Student: What surface does this 80-residue minibinder cover? Its target is a bacterial citrate lyase acyl carrier protein.

Target: MELKKTAVAGTMESSDIMVTVEPRESGGIVLELTSSVMKQYGRRIERVIRETAAELGVEHALICAVDKGALDCTVRARVSAAIFRAAERENITWEVGK

Starting binder: GISEKELIRLLKKAMREKLKRNGYKVKRIKAKKKVGKKRNRITLKAYTKDGIFEADFSYYKNDPVDEIILIMLYARVRIQ

A model of the two together, with the target as the first chain:
């Protein structure tokens, strides 16, 4: 999936994650993660973010995420929404679950 | 935006399409909504001959509809 612009999804509210996706030409997926539960769940949150981006076919991006204890389904949803917005894609519900 | 009735309709449509893509024949979907202070919780139950598929998720009241649908699609589905 080709990323065309920087895009954001989510909020900094409790139990949410704010995700910013910025296109890159190279370097793979670079993740900058902060989390209120970093020590306990940081590796899991990172895995979920990277898995979601890879499933959507993102090869190179800077992803910045500020987590306030989001559930995995919320993490996946915010990452997906930010990626679709960055790719200027519509009808994002058909992309999920392939 | 969107009314609660329309949101539920879109969520049911998306859940039906996902289950159908995975080989299930959905007879009907029931929805329950619990209103919270900042978030709402929705439980969807899809009835099939292979069992009841339950998705249970929360979203912020101001979330865009497309992100609420994504949360539902990523929610863990329990089979009875």
């Amino acid at each position: 999936m080709e990323l065309k612009k920087t895009a954001v999804a989510g909020t900094m509210e409790s139990s949410d994650i704010m995700v910013t996706v910025e296109p890159r030409e190279s370097g793979g997926i670079v993740l900058e993660l902060t989390s209120s539960v970093m020590k306990q769940y940081g590796r899991r949150i990172e895995r979920v973010i990277r898995e979601t981006a890879a499933e959507l076919g993102v090869e190179h991006a800077l992803i910045c995420a500020v987590d306030k204890g989001a559930l995995d389904c919320t993490v996946r949803a915010r990452v997906s929404a930010a990626i679709f917005r960055a790719a200027e894609r519509e009808n994002i519900t058909w992309e999920v679950g392939k | 935006g969107i009314s609660e009735k329309e949101l539920i309709r879109l969520l049911k449509k998306a859940m039906r399409e996902k289950l159908k893509r995975n080989g299930y024949k959905v007879k009907r979907i029931k929805a329950k909504k619990k209103v919270g202070k900042k978030r709402n919780r929705i439980t969807l139950k899809a009835y099939t001959k292979d069992g009841i598929f339950e998705a249970d998720f929360s979203y912020y009241k101001n979330d865009p509809v497309d992100e609420i649908i994504l949360i539902m699609l990523y929610a863990r589905v329990r089979i009875q």

Tutor: The binder's second helix lies along a target helix, from C73 to R85, while other binder residues reach target E13 to D16. All structures and binding effects here are computed estimates that only experiments could confirm.

Student: The best design so far is the parent for each round. First come R to K at position 39 and D to T at position 63. Binder R39 grazes target S15, and loop residue D63 pairs with target R78 near D16. Bad news for binding?

Tutor: Yes, predicted binding suffers badly, and no reliable pose emerges. Threonine cannot form the salt bridge, though either substitution could be responsible.

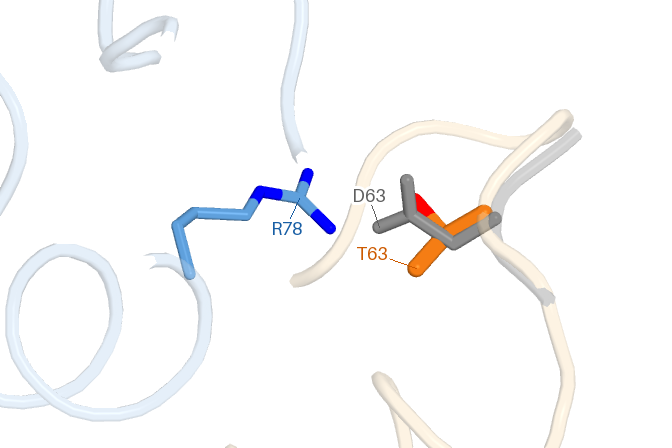
D to T at position 63 near target R78, overlaid on the parent's pose, with the old side chain gray, the new orange and target residues blue. Each close-up shows one of several predicted models, with close polar atoms joined by dashes; the discussion ignores those that don't recur across predictions.

Student: Next, D to W at position 66 and L to W at position 70, in the second helix. D66 pairs with target R85, and L70 rests on target A77, S80, A81 and V96. Will the binder engage more strongly?

Tutor: No, far less strongly in the prediction, with no dependable pose. Two bulky rings probably crowd the target helix, and a salt bridge goes too.

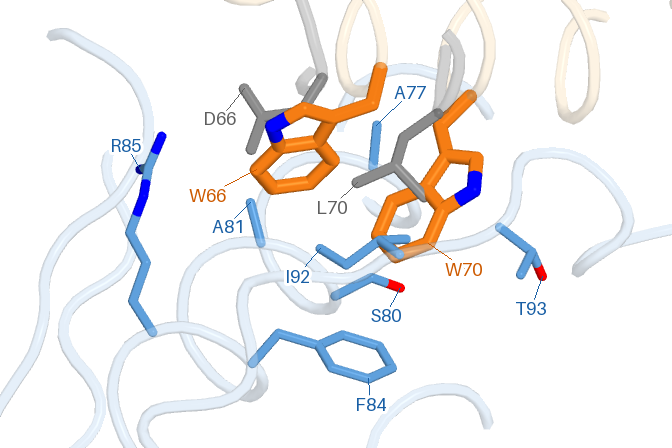
Tryptophans at positions 66 and 70, with target A77, S80, A81 and R85.

Student: Is E to R at position 17 with N to Q at position 22 an improvement? Both sit in the first helix, without steady target contacts.

Tutor: Yes, a predicted improvement, and this becomes the parent. R17 lies against target W94 and hydrogen-bonds to its backbone, while Q22 makes no lasting contact and binder L70 leaves target S80. Arginine's reach is a plausible reason, though neither substitution is tested alone.

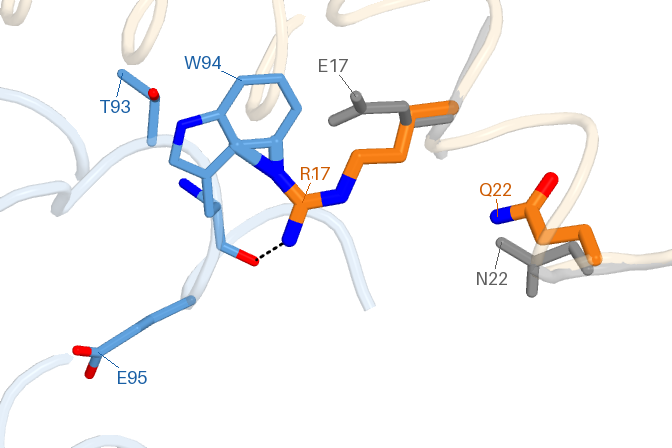
E to R at position 17 and N to Q at position 22, with target T93, W94 and E95.

Student: Which way does binding move with D to E at position 63 and E to D at position 67? Both parent residues pair with target R78, and E67 also reaches target R85 and A81.

Tutor: Predicted binding stays about flat, so the parent stands. E63 holds R78, while the shorter D67 keeps only R85, and neighbouring contacts shift. Both target arginines still have an acidic partner, which may be why.

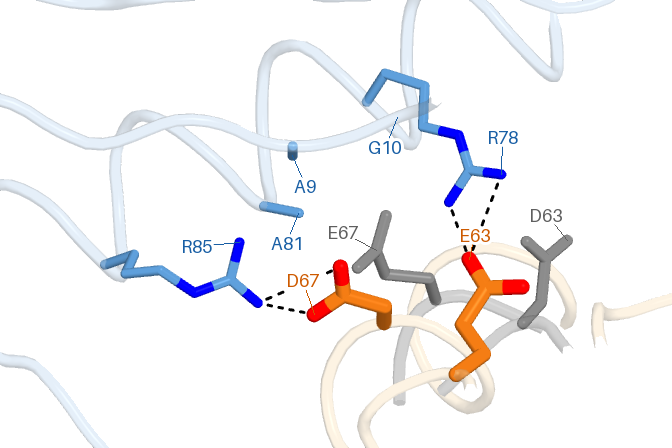
D to E at position 63 and E to D at position 67, with target R78, A81 and R85.

Student: Characterise D to N at position 66 with E to R at position 67. In this parent D66 touches target I92, and E67 bridges the two arginines.

Tutor: Severely impaired predicted binding, with no trustworthy pose. Two negative charges vanish and a positive one faces target R78 and R85, so repulsion is likely.

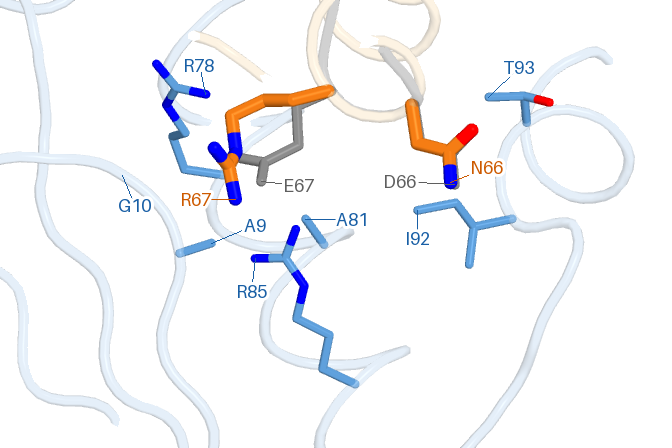
D to N at position 66 and E to R at position 67 on the parent's pose, with target R78, R85 and I92.

Student: Are P to V at position 64 and I to V at position 71 bad news? Loop residue P64 brushes target R85, and I71 sits against target A77.

Tutor: Yes, predicted binding drops steeply and the pose is uncertain. Valine may fall short of A77, or losing proline may loosen the loop before the helix.

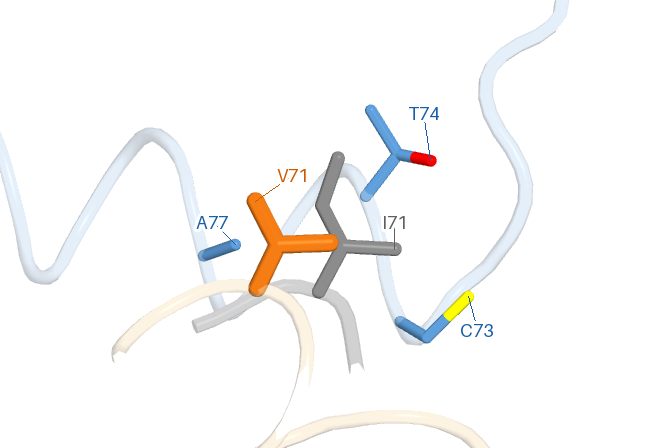
I to V at position 71, with target C73, T74 and A77.

Student: Will Y to K at position 60 and Y to I at position 74 strengthen engagement? Strand residue Y60 covers target E13 and D16 and hydrogen-bonds to the S14 backbone. Y74 touches target C73, R76, A77 and V96 and hydrogen-bonds to S80.

Tutor: No, the binder is expected to engage far less strongly, and finds no settled pose. Each tyrosine offers a broad ring and a hydroxyl, which these replacements probably cannot mimic.

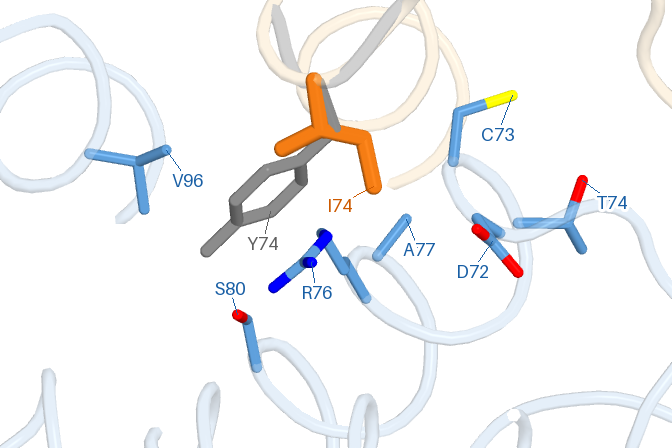
Y to I at position 74 on the parent's pose, with target C73, R76, A77, S80 and V96.

Student: Do L to T at position 70 and I to Q at position 71 improve on the parent? Both old residues touch target A77, and L70 also meets target A81, I92, T93 and V96.

Tutor: No, a large predicted step backward, without a credible pose. Polar groups are costly to bury, so they probably suit this largely nonpolar patch poorly.

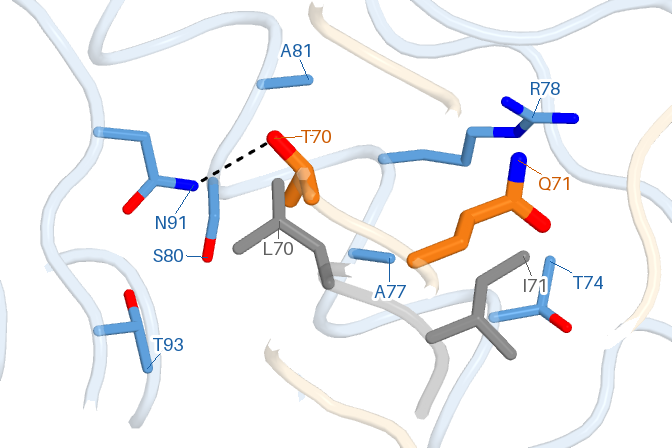
L to T at position 70 and I to Q at position 71, with target A77, A81 and T93.

Student: Where does binding go with R to K at position 17 and R to Y at position 39? R17 holds target W94, and strand residue R39 skims target S15.

Tutor: Downward, in the prediction. Y39 gains a hydrogen bond to the target S14 backbone, but K17 hardly reaches W94. Arginine's flat, hydrogen-bonding tip may matter more than charge alone, though Y39 could share the blame.

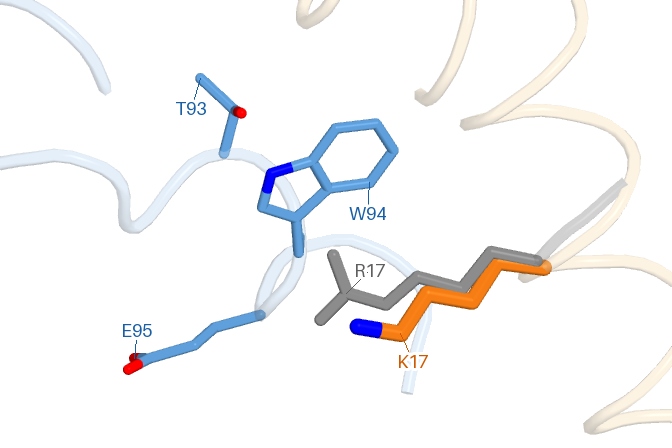
R to K at position 17, with target T93, W94 and E95.

Student: Characterise R to F at position 39 with D to E at position 63, which start out by target S15 and R78 respectively.

Tutor: Heavily impaired predicted binding. E63 still pairs with R78, and F39 has no steady partner. Glutamate was tolerated earlier in different company, so suspicion falls on phenylalanine, but the contacts don't explain so large a drop.

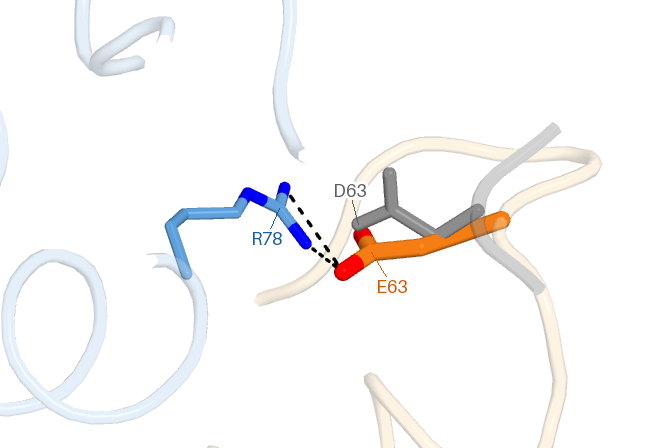
D to E at position 63, with target R78.

Student: Is K to L at position 18 with E to M at position 67 bad news? First-helix K18 grazes target G97, and E67 pairs with target R78 and R85.

Tutor: Yes, predicted binding suffers greatly, with no convincing pose. Methionine could cover target A81 but offers the arginines no charge.

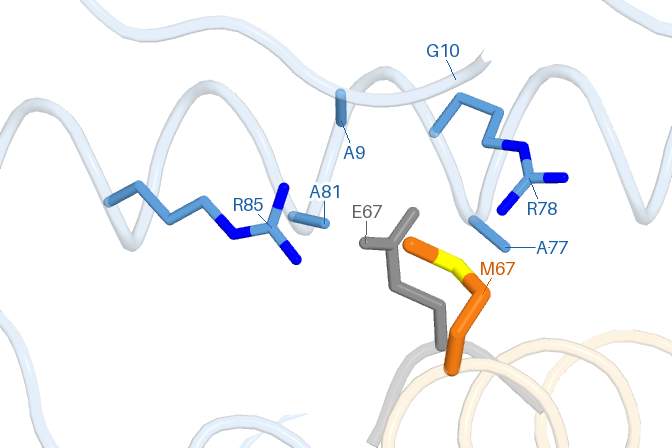
E to M at position 67, with target R78, A81 and R85.

Student: From the same parent, does K to L at position 18 with E to Q at position 67 engage more strongly?

Tutor: No, much less strongly by computation, again without a clear pose. Glutamine keeps glutamate's shape, which points to charge, but both rounds also carry L18, so the cause stays open.

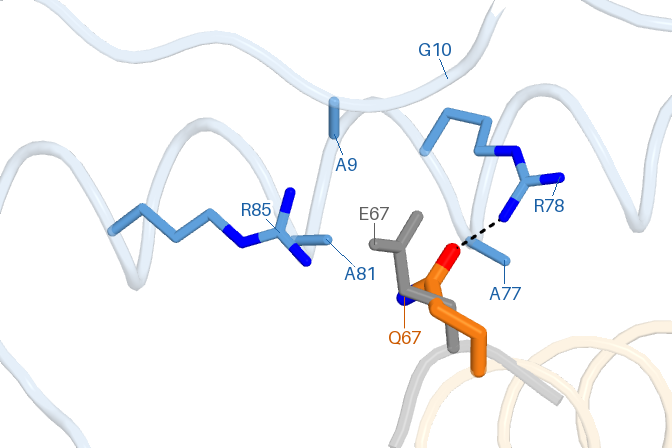
E to Q at position 67, with target R78, A81 and R85.

Student: Are V to A at position 65 and V to K at position 77 an improvement? These binder valines, in the second helix and last strand, have no steady target contact.

Tutor: Yes, a predicted improvement, and the new parent. Neither new residue contacts the target steadily either. However, binder K18 now hydrogen-bonds to the backbone of target V96 and G97, and binder R21 pairs with target E95, while some packing on target I92 and T93 is lost. The effect seems indirect, perhaps a shift in how the binder sits.

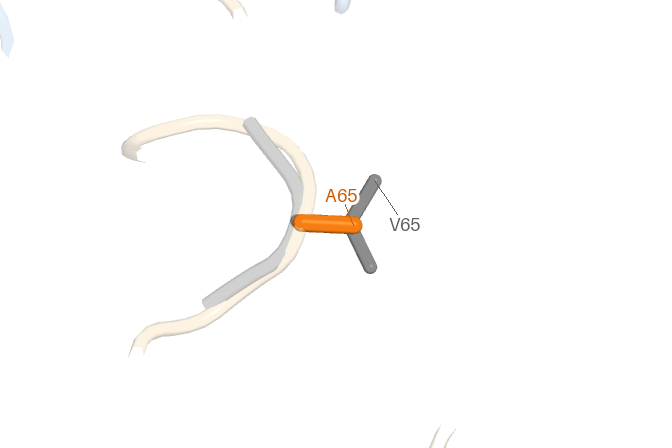
V to A at position 65, with no target residue near enough to draw.

Student: Which direction with T to I at position 43 and Y to L at position 60? Strand residue T43 has no steady partner, while Y60 spans target E13, S14 and D16.

Tutor: Sharply downward in the model, with no reliable pose. Leucine lacks the ring and hydroxyl that seem to fit this polar stretch.

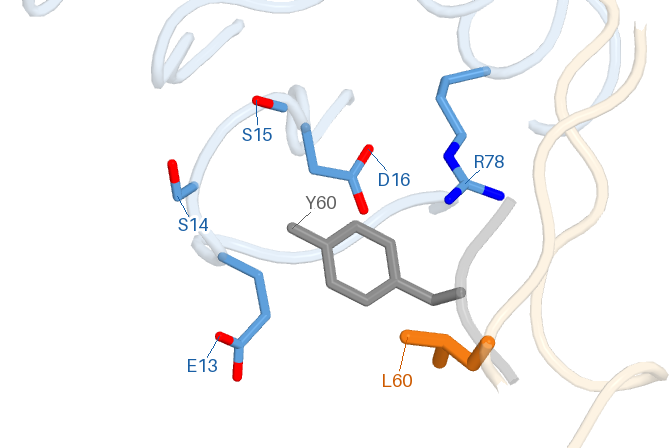
Y to L at position 60 on the parent's pose, with target E13, S14 and D16.

Student: Characterise L to Y at position 73 with Y to H at position 74. Binder L73 touches target V96, and Y74 spans target C73 to S80, plus V96 and G97.

Tutor: Greatly impaired predicted binding, and the pose is unresolved. Histidine may be too short for the S80 hydrogen bond, and the new tyrosine may crowd V96.

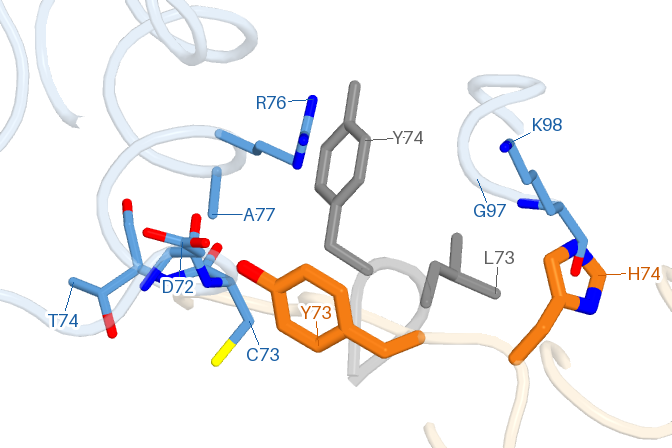
L to Y at position 73 and Y to H at position 74 on the parent's pose, with target C73, R76, A77 and G97.

Student: Is G to S at position 1 with Y to L at position 60 bad news? G1 has no steady contact, and Y60 again lies on target E13 and D16.

Tutor: Yes, predicted binding falls a long way, with no firm pose. Leucine has now fared badly beside two different noncontacting substitutions, which implicates the loss of Y60.

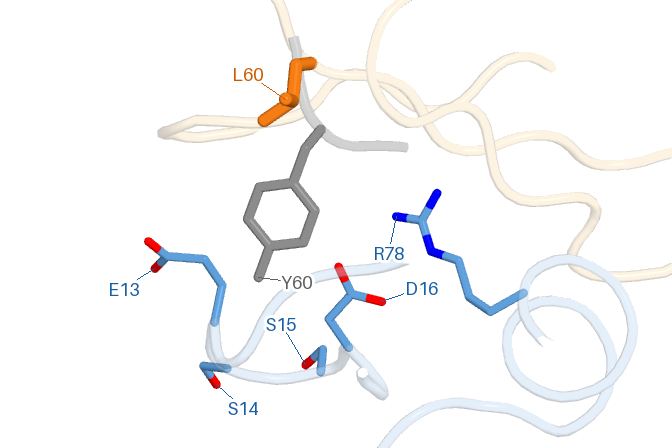
Y to L at position 60, overlaid on the parent's pose, with target E13, S14 and D16.

Student: Will R to S at position 21 and D to K at position 50 strengthen engagement? R21 lies against target E95 in a salt bridge, and loop residue D50 has no regular partner.

Tutor: No, engagement is predicted to be far weaker, with no dependable pose. Serine lacks the length and charge for E95, though the reversed charge at 50 may contribute.

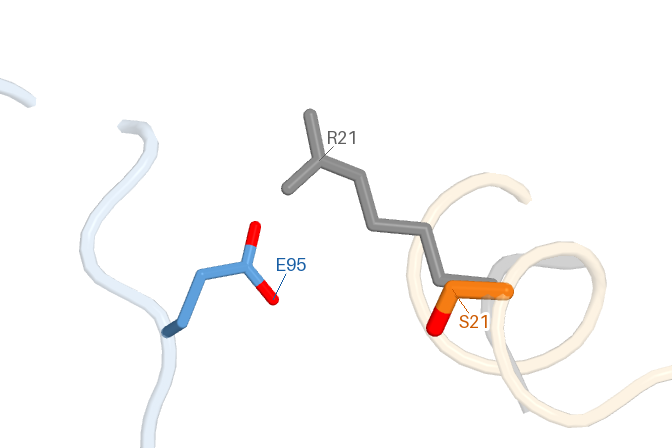
R to S at position 21 on the parent's pose, with target E95.

Student: Do Y to R at position 60 and E to R at position 67 beat the parent? Y60 meets target E13 to D16, and E67 the target arginines.

Tutor: No, a big predicted step backward, without a credible pose. Any attraction to target E13 or D16 is probably outweighed by the lost ring and by repulsion from target R78 and R85.

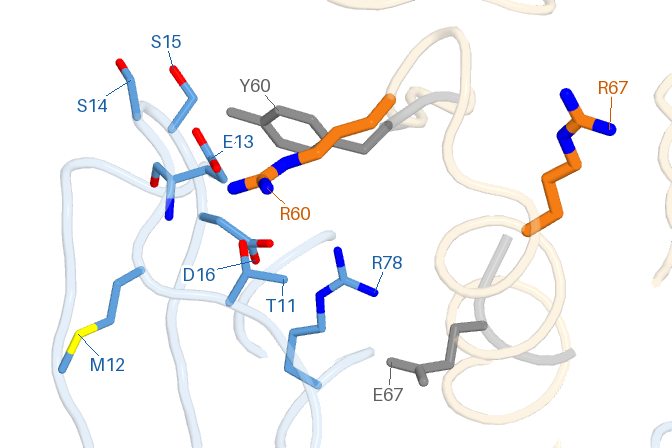
Arginines at positions 60 and 67 on the parent's pose, with target E13, D16 and R78.

Student: Which way with R to T at position 21 and Q to D at position 22? R21 pairs with target E95, and Q22 brushes target K98.

Tutor: Far downward in the prediction. Neither new residue holds a contact, binder K18 loses its backbone hydrogen bonds, and Y74 packs less on target S80. R21 may help hold the target's tail in place for its neighbours.

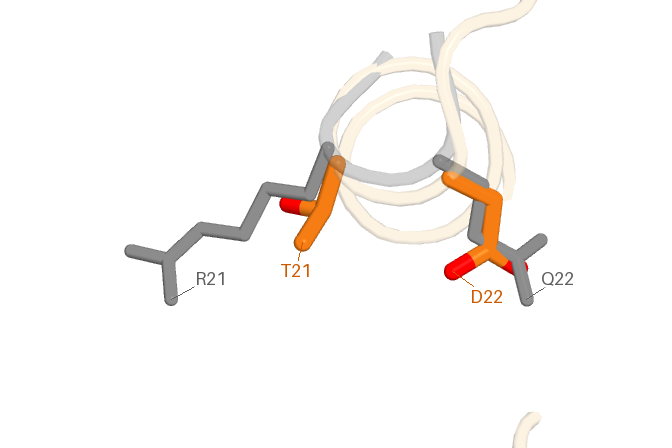
R to T at position 21 and Q to D at position 22, with the parent overlaid on the new pose and no target residue near enough to draw.

Student: So which design is best, and what does this target want?

Tutor: The current parent, carrying R17, Q22, A65 and K77, has a confidently modelled interface and is predicted to bind far better than the start.

Final binder: GISEKELIRLLKKAMRRKLKRQGYKVKRIKAKKKVGKKRNRITLKAYTKDGIFEADFSYYKNDPADEIILIMLYARKRIQ

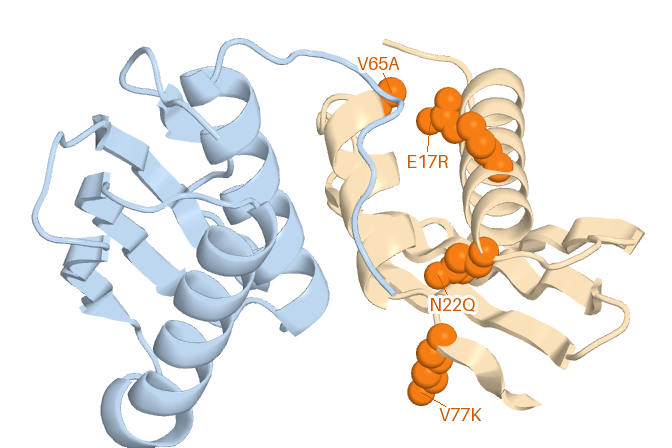
The final complex, target pale blue and binder pale orange, with side chains that differ from the start as orange spheres.

Tutor: The predictions favor compact hydrophobic side chains at binder positions 70, 71 and 73, against target A77, A81, F84 and V96. They favor tyrosines at 60 and 74, hydrogen-bonding to target S14 and S80, and acids at 63 and 67 for target R78 and R85. Long basic side chains complete the interface: binder R17, K18 and R21 along the target's tail from T93 to G97, and binder K38 beside target E13.

Since substitutions come in pairs, individual roles remain inferences. Still, the predictions argue against neutral or positive residues facing the target arginines, bulky or polar residues in the hydrophobic centre, replacing either tyrosine, and shortening R21.